# Fitting a nanobody to a helical site on an EexN family lipoprotein

A helical surface that mixes exposed hydrophobic side chains with acidic and basic ones poses a double problem: a binder must cover the nonpolar groups while finding partners for the polar groups it removes from water. The site examined here, on an EexN family lipoprotein from an uncultured Campylobacter sp., was of this kind. Binding was never measured, and all structures and outcomes below were computed.

Target sequence: MKNPKMFLWGGVLAALLVGCGDDTEVKTKEYYDIHLNEAKEVYAKCDFNTLKDGSNSYKNCVNAKEIVEFYADQEKMLGSAIVKRQRAERGLKD

Starting nanobody: QVQLQESGGGLVQPGGSLRLSCAASGFTLSSYQTSWVRQAPGEGREWVSDITGDDGLTFYADSVKGRFTIARDNVKNTLYLLMDSLKSDDTAVYYCARFGGYSDRGSGGLFHWGQGTQVTVSS

Predicted starting complex, target first:
């Protein structure tokens, strides 16, 4: 007899979060700072003209935008290779 | 408090030499990648040179390669830019910078801290 306590931890929490309204996962600016390529992919799909203020999709887009623009300013000055190396020295992924 | 203070600029003739200094306080210079960046009047900022924090690898913009040398004195916690064979195109305010991640921006994540140091190359 298998008791899937691991499923209860993952499945129950995920189901509760996904089942309400705008079900986009809102990731923090700290998360996107660690995962810059994901932030770029998210930001590229954001349509701020159609997003409802205060929605999960809007909040997620705002967080990704801020991170992408911060590093875009550095990349413009230094080039992408140098910014990538700076991030790797800090233990950050793309 | 993270601080970077540039010095050593001045007026020199073409072909001359200068050594710029950047005294760092509030952090260990060798633990971060640090850079020299310059800005001529009315121009955007231009990257000049870079030194990595852990292994001290150096990098140069093509416009200064072979003429400029970046160096670091870990005892004095000071970054240097040795400039030789100066040209009029090298006239700018020179800044040293520590680039940080997004989480560092409020505590010293800006890429320069001082007023910079003016280098003027004129005949």
């Amino acid at each position: 007899m298998k008791n899937p306590k691991m499923f209860l931890w993952g499945g129950v929490l995920a189901a509760l979060l996904v089942g309400c309204g705008d079900d986009t996962e809102v990731k923090t600016k700290e998360y996107y700072d660690i995962h810059l390529n994901e932030a770029k992919e998210v930001y590229a799909k954001c349509d701020f003209n159609t997003l409802k203020d205060g929605s999960n999709s809007y909040k997620n887009c705002v967080n990704a935008k801020e991170i992408v623009e911060f590093y875009a300013d550095q990349e413009k000055m230094l080039g992408s290779a140098i910014v990538k190396r700076q991030r790797a020295e800090r233990g950050l992924k793309d | 408090q993270v601080q970077l203070q540039e010095s050593g600029g001045g007026l020199v003739q073409p072909g001359g030499s200068l050594r710029l200094s950047c005294a760092a306080s509030g952090f260990t210079l060798s633990s971060y990648q640090t850079s020299w960046v310059r800005q001529a009047p009315g121009e955007g900022r231009e990257w000049v040179s870079d030194i990595t924090g852990d292994d001290g690898l150096t990098f140069y913009a093509d416009s200064v390669k072979g003429r400029f040398t970046i160096a670091r004195d870990n005892v004095k916690n000071t970054l240097y830019l040795l400039m030789d064979s100066l040209k009029s195109d090298d006239t700018a305010v020179y800044y040293c910078a520590r680039f940080g991640g997004y989480s560092d921006r409020g505590s010293g994540g800006l890429f320069h801290w001082g007023q910079g140091t003016q280098v003027t190359v004129s005949s």

Residues were numbered sequentially along each chain, without an antibody numbering scheme. In the starting model, the binder's CDR3 placed Tyr102 among target Lys29, Asp33, Glu66, Ile67 and Phe70, and Phe99 against target Gln74, Leu78 and Gln86. Binder Arg45 and Phe111 covered target Met77, and binder Trp47 met target Ile82. Binder Asp50, Asp104 and Arg105 formed salt bridges with target Arg85, Arg90 and Glu66, respectively. Each mutant was made from, and compared with, the best design so far, termed the incumbent.

## Mutant 1

The pair p.Tyr32His + p.Gly100Pro was predicted to be beneficial and became the incumbent. In CDR1, Tyr32 had lacked a stable contact, whereas histidine grazed target Glu89. In CDR3, Pro100 kept glycine's backbone hydrogen bond to target Gln74, and nearby Tyr102 gained packing against target Tyr71. Proline may have stiffened the loop in a useful shape, although neither substitution was tested alone.

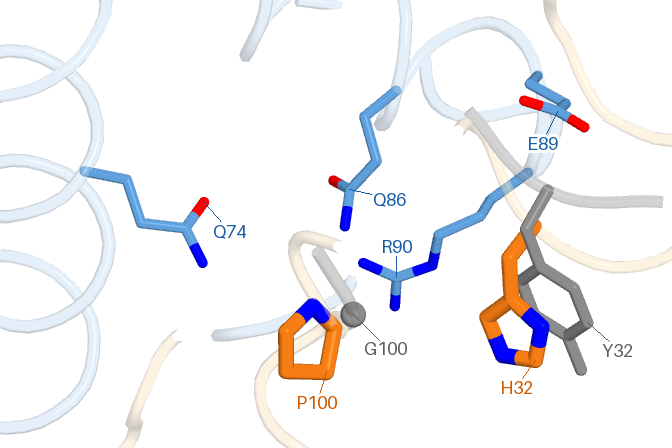
Binder p.Tyr32His + p.Gly100Pro near target Gln74, Gln86, Glu89 and Arg90, with old side chains gray, new ones orange and target residues blue. In every panel, a dashed line is a polar contact in that particular model; a bond that most other predictions lack is treated as absent in the text.

## Mutant 2

With p.Thr52Val + p.Tyr102Ala, the nanobody was a far poorer predicted binder. Thr52 in CDR2 had rested against target Glu89. Binder Tyr102 had lain among target Lys29, Ile67, Phe70 and their neighbors, hydrogen bonding to target Glu66. The mutant could not be placed reliably. Removal of the aromatic ring and its hydroxyl seemed the likelier cause, though valine may have contributed.

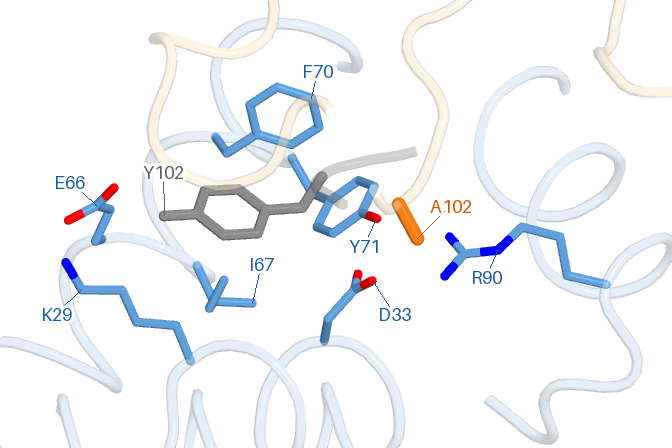
Binder p.Tyr102Ala, laid onto the incumbent's pose, among target Lys29, Glu66, Ile67, Phe70 and Tyr71.

## Mutant 3

The substitutions p.Phe59Leu + p.Ser103Tyr were predicted to be very harmful. Phe59 in CDR2 had lain against target Arg85, while Ser103 in CDR3 had only brushed target Asp33. No dependable complex emerged. Leucine lacks the flat aromatic face that suits arginine, and tyrosine may have crowded the loop, but these effects could not be separated.

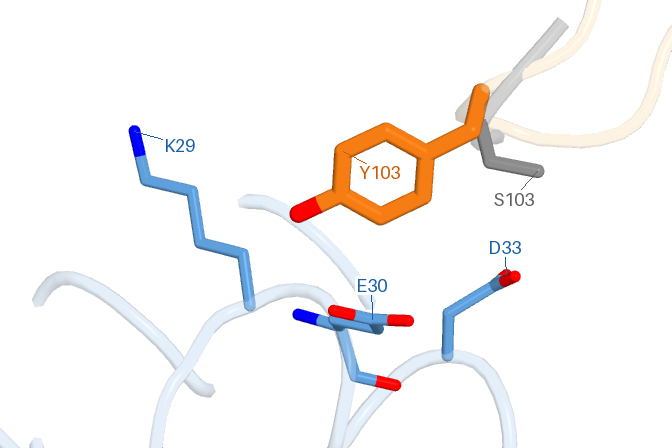
Binder p.Ser103Tyr beside target Lys29, Glu30 and Asp33.

## Mutant 4

On its own, p.Phe99Asp was predicted to be strongly deleterious. This CDR3 phenylalanine had covered target Leu78 and Ile82, with a backbone hydrogen bond to target Gln86. With aspartate, the binding geometry became uncertain. A short carboxylate is costly to strip of water and was probably a poor cover for these aliphatic side chains.

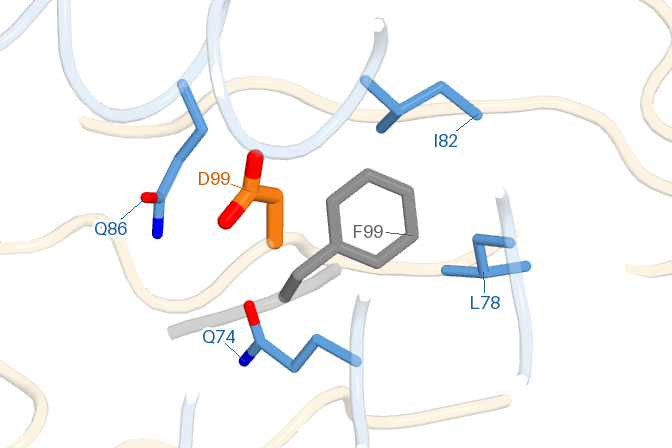
Binder p.Phe99Asp, superimposed on the incumbent's pose, with target Gln74, Leu78, Ile82 and Gln86.

## Mutant 5

A much weaker binder was expected from p.Gln33Tyr + p.Phe99Trp. Gln33 in CDR1 had contacted target Arg85 and hydrogen bonded to the main chain of target Gln86, while binder Phe99 had met target Leu78 and Ile82. Enlarging both left no credible pose. The indole may have been too large for its space, or the tyrosine poorly accommodated.

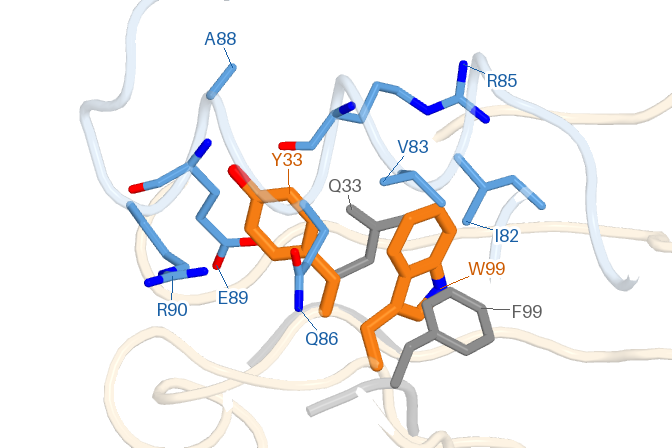
Binder p.Gln33Tyr + p.Phe99Trp, laid onto the incumbent's pose, near target Ile82, Arg85, Gln86, Glu89 and Arg90.

## Mutant 6

Combining p.Gly53Asn + p.Pro100Leu was predicted to be highly deleterious. Both original residues had hydrogen bonded through their backbones, Gly53 of CDR2 to target Glu89 and Pro100 of CDR3 to target Gln74. The mutant's placement was unresolved. Because glycine and proline have unusual conformational preferences, either replacement could have moved a loop out of register.

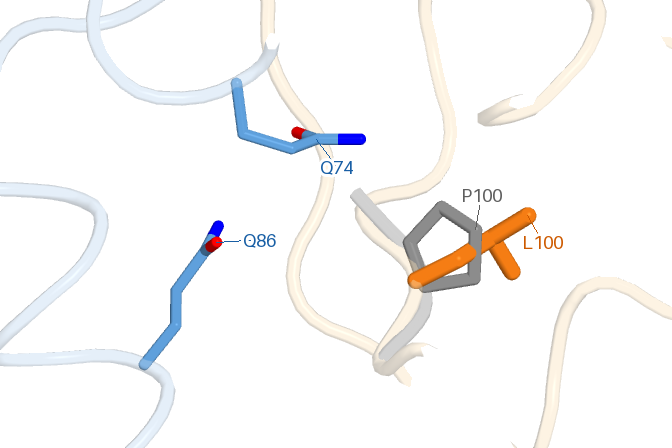
Binder p.Pro100Leu with target Gln74 and Gln86.

## Mutant 7

The single substitution p.Gly101Leu gave a poorer predicted binder. Gly101 in CDR3 had made glancing contact with target Phe70, Tyr71, Gln86 and Arg90, whereas leucine leaned against target Arg87 and Arg90. The added packing apparently did not repay the loss of glycine's close approach or backbone freedom.

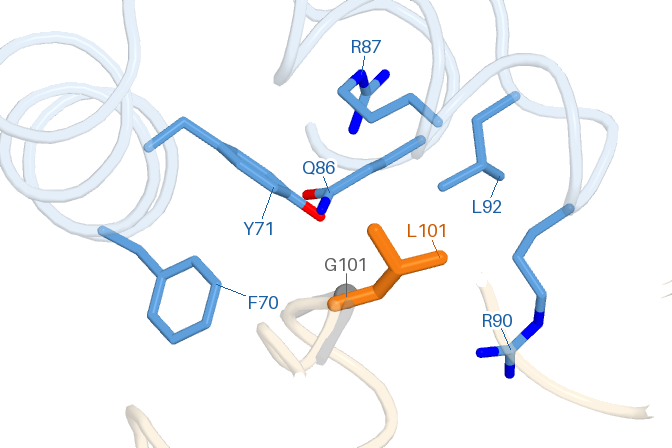
Binder p.Gly101Leu among target Phe70, Tyr71, Gln86, Arg87 and Arg90.

## Mutant 8

Together, p.Pro100Gly + p.Gly101Ser were predicted to be very harmful. This CDR3 segment had hydrogen bonded to target Gln74 and skimmed target Phe70 and Tyr71, but its new contacts could not be assigned. Since Gly100 had supported an interface in the starting binder, suspicion fell on serine, perhaps compounded by the loss of proline's rigidity.

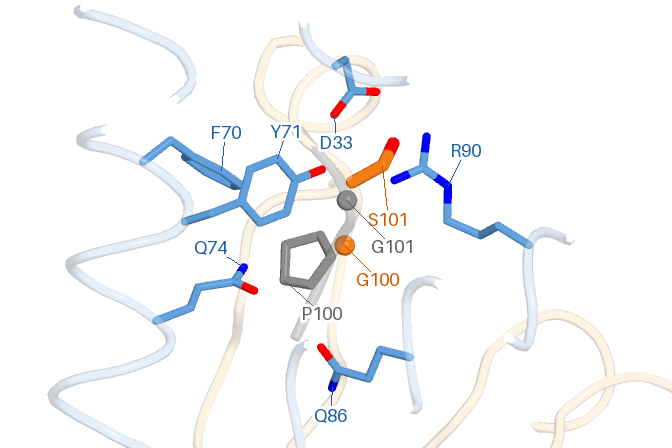
Binder p.Pro100Gly + p.Gly101Ser near target Phe70, Tyr71, Gln74, Gln86 and Arg90.

## Mutant 9

The substitution p.Gln33Phe was predicted to be helpful and was carried forward. This CDR1 position gave up hydrogen bonds to target Gln86 and Glu89 and instead laid a ring against target Gln86, Glu89 and Arg90. The methylene groups of these long polar side chains plausibly offered it a nonpolar surface.

Elsewhere, binder Asp50 gained a hydrogen bond to target Gln86, and binder Phe99 gained packing with target Gln74 and a backbone hydrogen bond to target Arg90. An aromatic ring could therefore fit here, suggesting that mutant 5 had suffered from its tryptophan or its tyrosine hydroxyl.

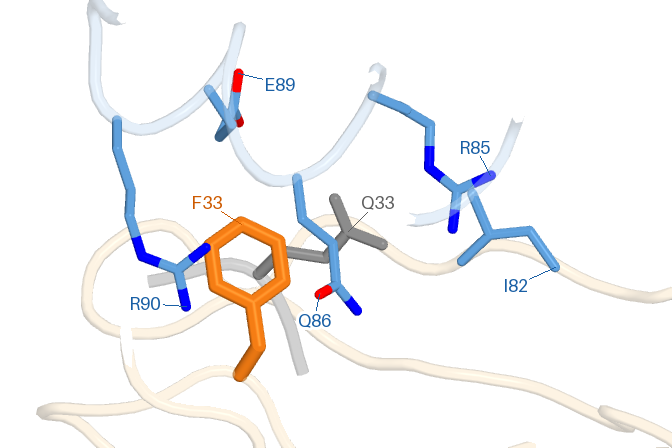
Binder p.Gln33Phe with target Ile82, Arg85, Gln86, Glu89 and Arg90.

## Mutant 10

Against the new incumbent, p.Ser31Asp + p.Phe99Asp was expected to be a far weaker binder. Ser31 in CDR1 had made no persistent contact, whereas binder Phe99 had covered target Gln74 and Leu78. No trustworthy pose was obtained. In light of mutant 4, losing the phenylalanine was probably sufficient to explain this.

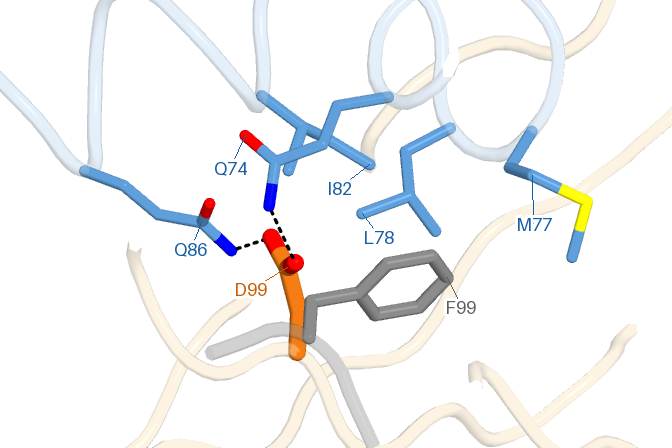
Binder p.Phe99Asp near target Gln74, Met77, Leu78, Ile82 and Gln86.

## Mutant 11

The CDR3 pair p.Phe99Asp + p.Arg105Tyr was predicted to be severely deleterious. In a shifted pose, binder Asp99 met target Phe70 and hydrogen bonded to target Gln74, leaving target Leu78 to binder Val37. Binder Arg105 had rested on target Phe70; tyrosine kept that contact, reached target Glu69 and hydrogen bonded to target Asp73.

However, the hydrogen bonds from binder Pro100 to target Gln74 and from binder Tyr102 to target Glu66 disappeared, as did the packing of binder Arg45 against target Met77. The new contacts seemed a poor exchange for the original arrangement.

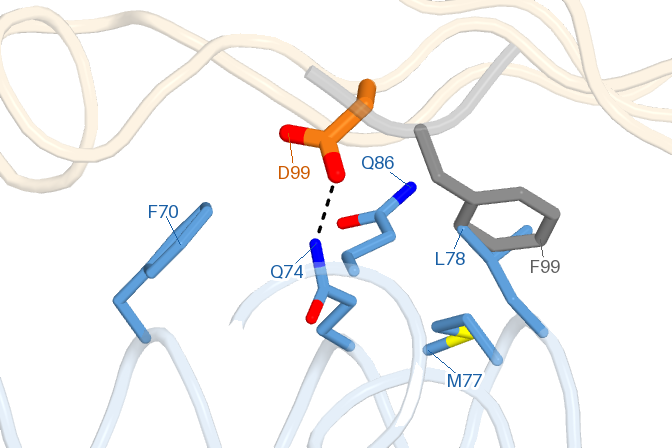
Binder p.Phe99Asp with target Phe70, Gln74, Met77, Leu78 and Gln86.

## Mutant 12

Introducing p.Gly101Asp + p.Arg105Tyr produced a much poorer predicted binder. Binder Gly101 had lightly touched target Phe70, Tyr71 and Arg90, and binder Arg105 had lain against the same phenylalanine. The modelled complex was too uncertain to show which CDR3 substitution mattered more.

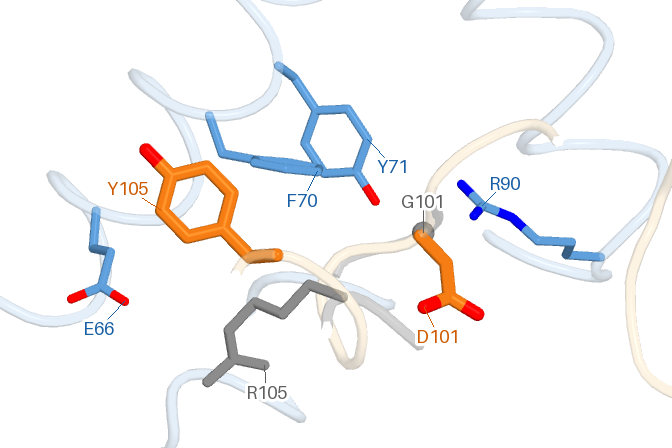
Binder p.Gly101Asp + p.Arg105Tyr near target Glu66, Phe70, Tyr71 and Arg90.

## Mutant 13

Taken alone, p.Gly101Asp was predicted to be very harmful. Aspartate pressed against target Arg90, which glycine had only skimmed, but formed no salt bridge. In CDR2, Asp50 lost its salt bridge to target Arg85 and came near the like charge of target Glu89, while binder Phe59 also lost its hold on that arginine. A side chain added in CDR3 thus appeared to disturb a separate loop.

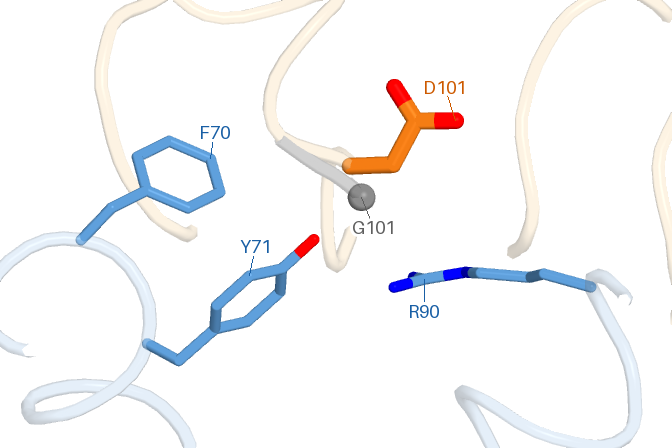
Binder p.Gly101Asp beside target Phe70, Tyr71 and Arg90.

## Mutant 14

The amide counterpart, p.Gly101Asn, was expected to be a far weaker binder than the incumbent. Asparagine replaced glycine's light contacts with packing against target Arg90 and Leu92, and binder Asp50 again approached target Glu89. Charge at binder position 101 could not be the whole explanation: the leucine, serine, aspartate and asparagine mutants were all consistent with a preference for no side chain.

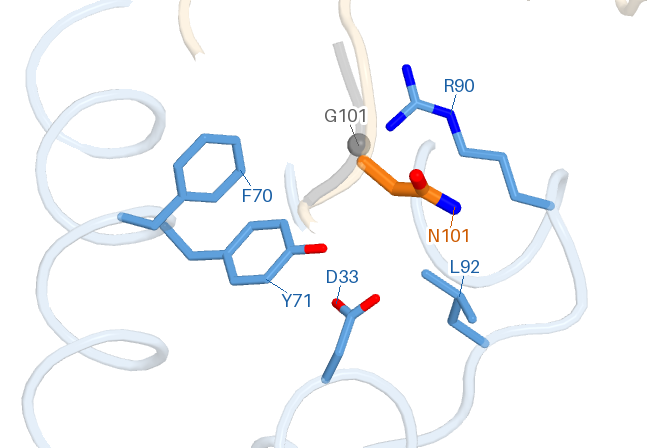
Binder p.Gly101Asn among target Phe70, Tyr71, Arg90 and Leu92.

## Mutant 15

The exchange p.Tyr102Arg + p.Arg105Tyr was predicted to be strongly deleterious. Both original CDR3 residues had contacted target Phe70, and the tyrosine had also engaged target Glu66, Ile67 and Tyr71. The mutant found no well-defined position. Arginine might in principle have paired with the glutamate, but probably could not reproduce the ring's fit; its effect was not isolated.

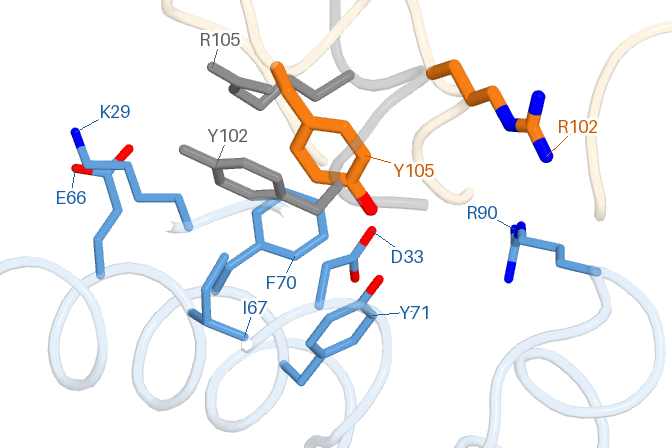
Binder p.Tyr102Arg + p.Arg105Tyr, superimposed on the incumbent's pose, with target Lys29, Glu66, Ile67, Phe70 and Tyr71.

## Mutant 16

With p.Asp55Arg + p.Leu110Ala, the nanobody was expected to be a much stronger binder, and it became the incumbent. Asp55 in CDR2 had lacked a steady partner, whereas arginine just reached target Glu89. In CDR3, Leu110 had merely grazed target Asp73, but alanine settled against target Phe70 and made a backbone hydrogen bond to target Gln74.

The smaller side chain may have let the main chain approach the helix, and the charge reversal may have suited the nearby glutamate. Neither could be credited separately.

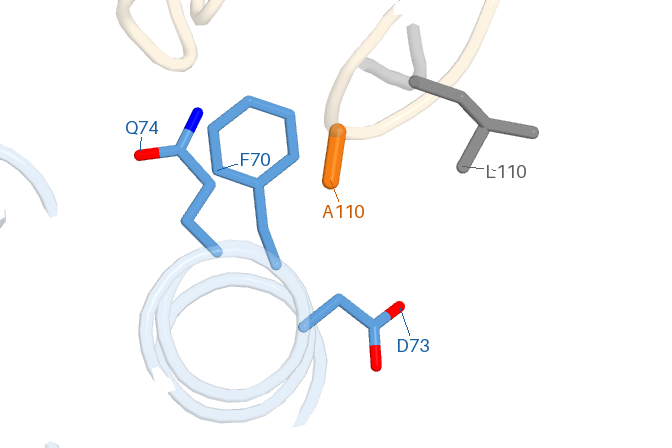
Binder p.Leu110Ala beside target Phe70, Asp73 and Gln74.

## Mutant 17

The aromatic replacements p.Tyr102His + p.Phe111Trp were predicted to be highly harmful. In CDR3, Tyr102 had spanned target Lys29, Ile67 and Phe70 while hydrogen bonding to target Glu66, and Phe111 had covered target Asp73 and Met77. No reliable interface remained. Histidine may have been too short and polar, or tryptophan too bulky.

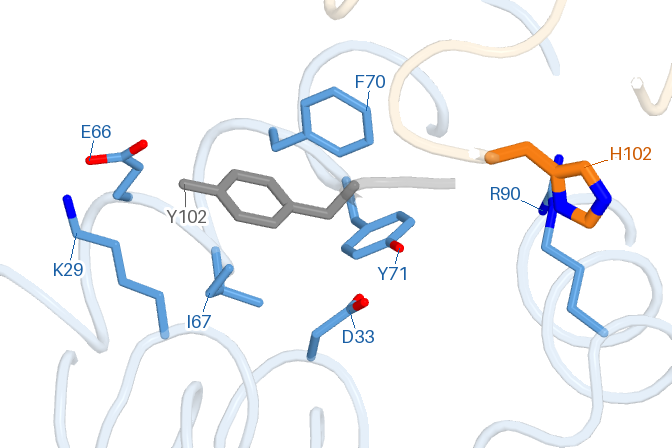
Binder p.Tyr102His, laid onto the incumbent's pose, among target Lys29, Glu66, Ile67, Phe70 and Tyr71.

## Mutant 18

The combination p.Pro100Met + p.Gly109Ile was a far poorer predicted binder. In CDR3, Met100 retained the backbone hydrogen bond to target Gln74, and Ile109, like glycine, only brushed target Phe70. The contacts did not explain the result; altered loop conformational preferences were one possibility.

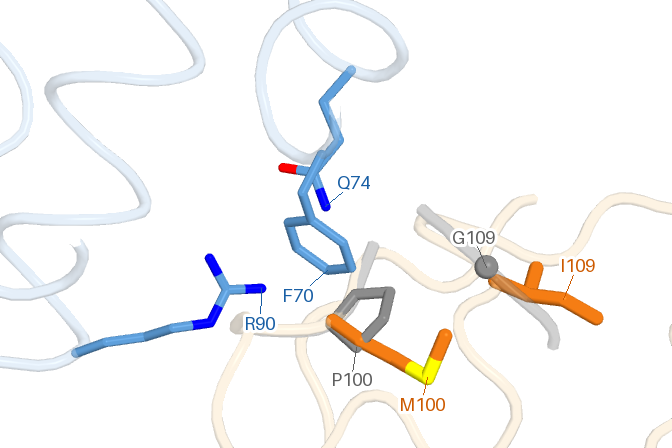
Binder p.Pro100Met + p.Gly109Ile near target Phe70, Gln74 and Arg90.

## What the predictions favored

The best design was mutant 16, a far better predicted binder than the start, with a confidently modelled interface. It carried p.Tyr32His + p.Gln33Phe + p.Asp55Arg + p.Gly100Pro + p.Leu110Ala.

Final nanobody: QVQLQESGGGLVQPGGSLRLSCAASGFTLSSHFTSWVRQAPGEGREWVSDITGDRGLTFYADSVKGRFTIARDNVKNTLYLLMDSLKSDDTAVYYCARFPGYSDRGSGGAFHWGQGTQVTVSS

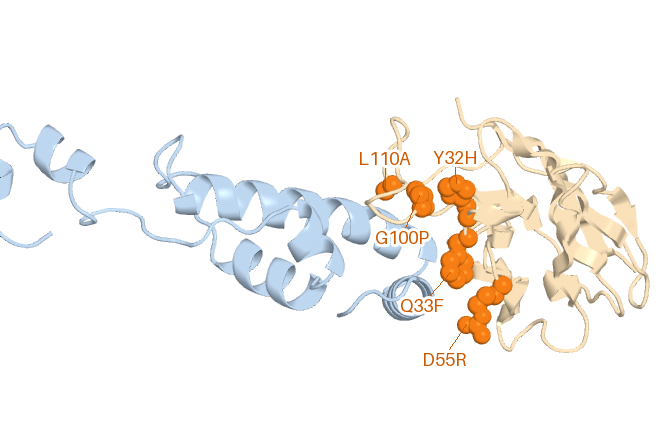
The final complex, with the target pale blue, the binder pale orange and side chains that differ from the start as orange spheres.

The predictions favored aromatic binder side chains laid across the target's helices: Tyr102 among target Lys29, Ile67, Phe70 and Tyr71, hydrogen bonded to target Glu66; Phe99 over target Gln74, Met77 and Leu78; and Phe33 along target Gln86, Glu89 and Arg90. Binder Phe111 and framework Arg45, Trp47 and Trp113 completed the cover of target Met77, Leu78 and Ile82, while binder Asp50 and Phe59 held target Arg85.

Within CDR3, they favored proline at 100, glycine at 101 and alanine at 110, with the proline and alanine backbones both hydrogen bonded to target Gln74. The gains with Pro100 and Ala110 were seen only alongside binder His32 and Arg55, respectively. The predictions argued against a carboxylate at binder position 99, any tested side chain at 101, and changes that pushed binder Asp50 toward target Glu89. On the evidence of paired substitutions alone, they also disfavored enlarging binder Phe99 or replacing binder Pro100 or Tyr102.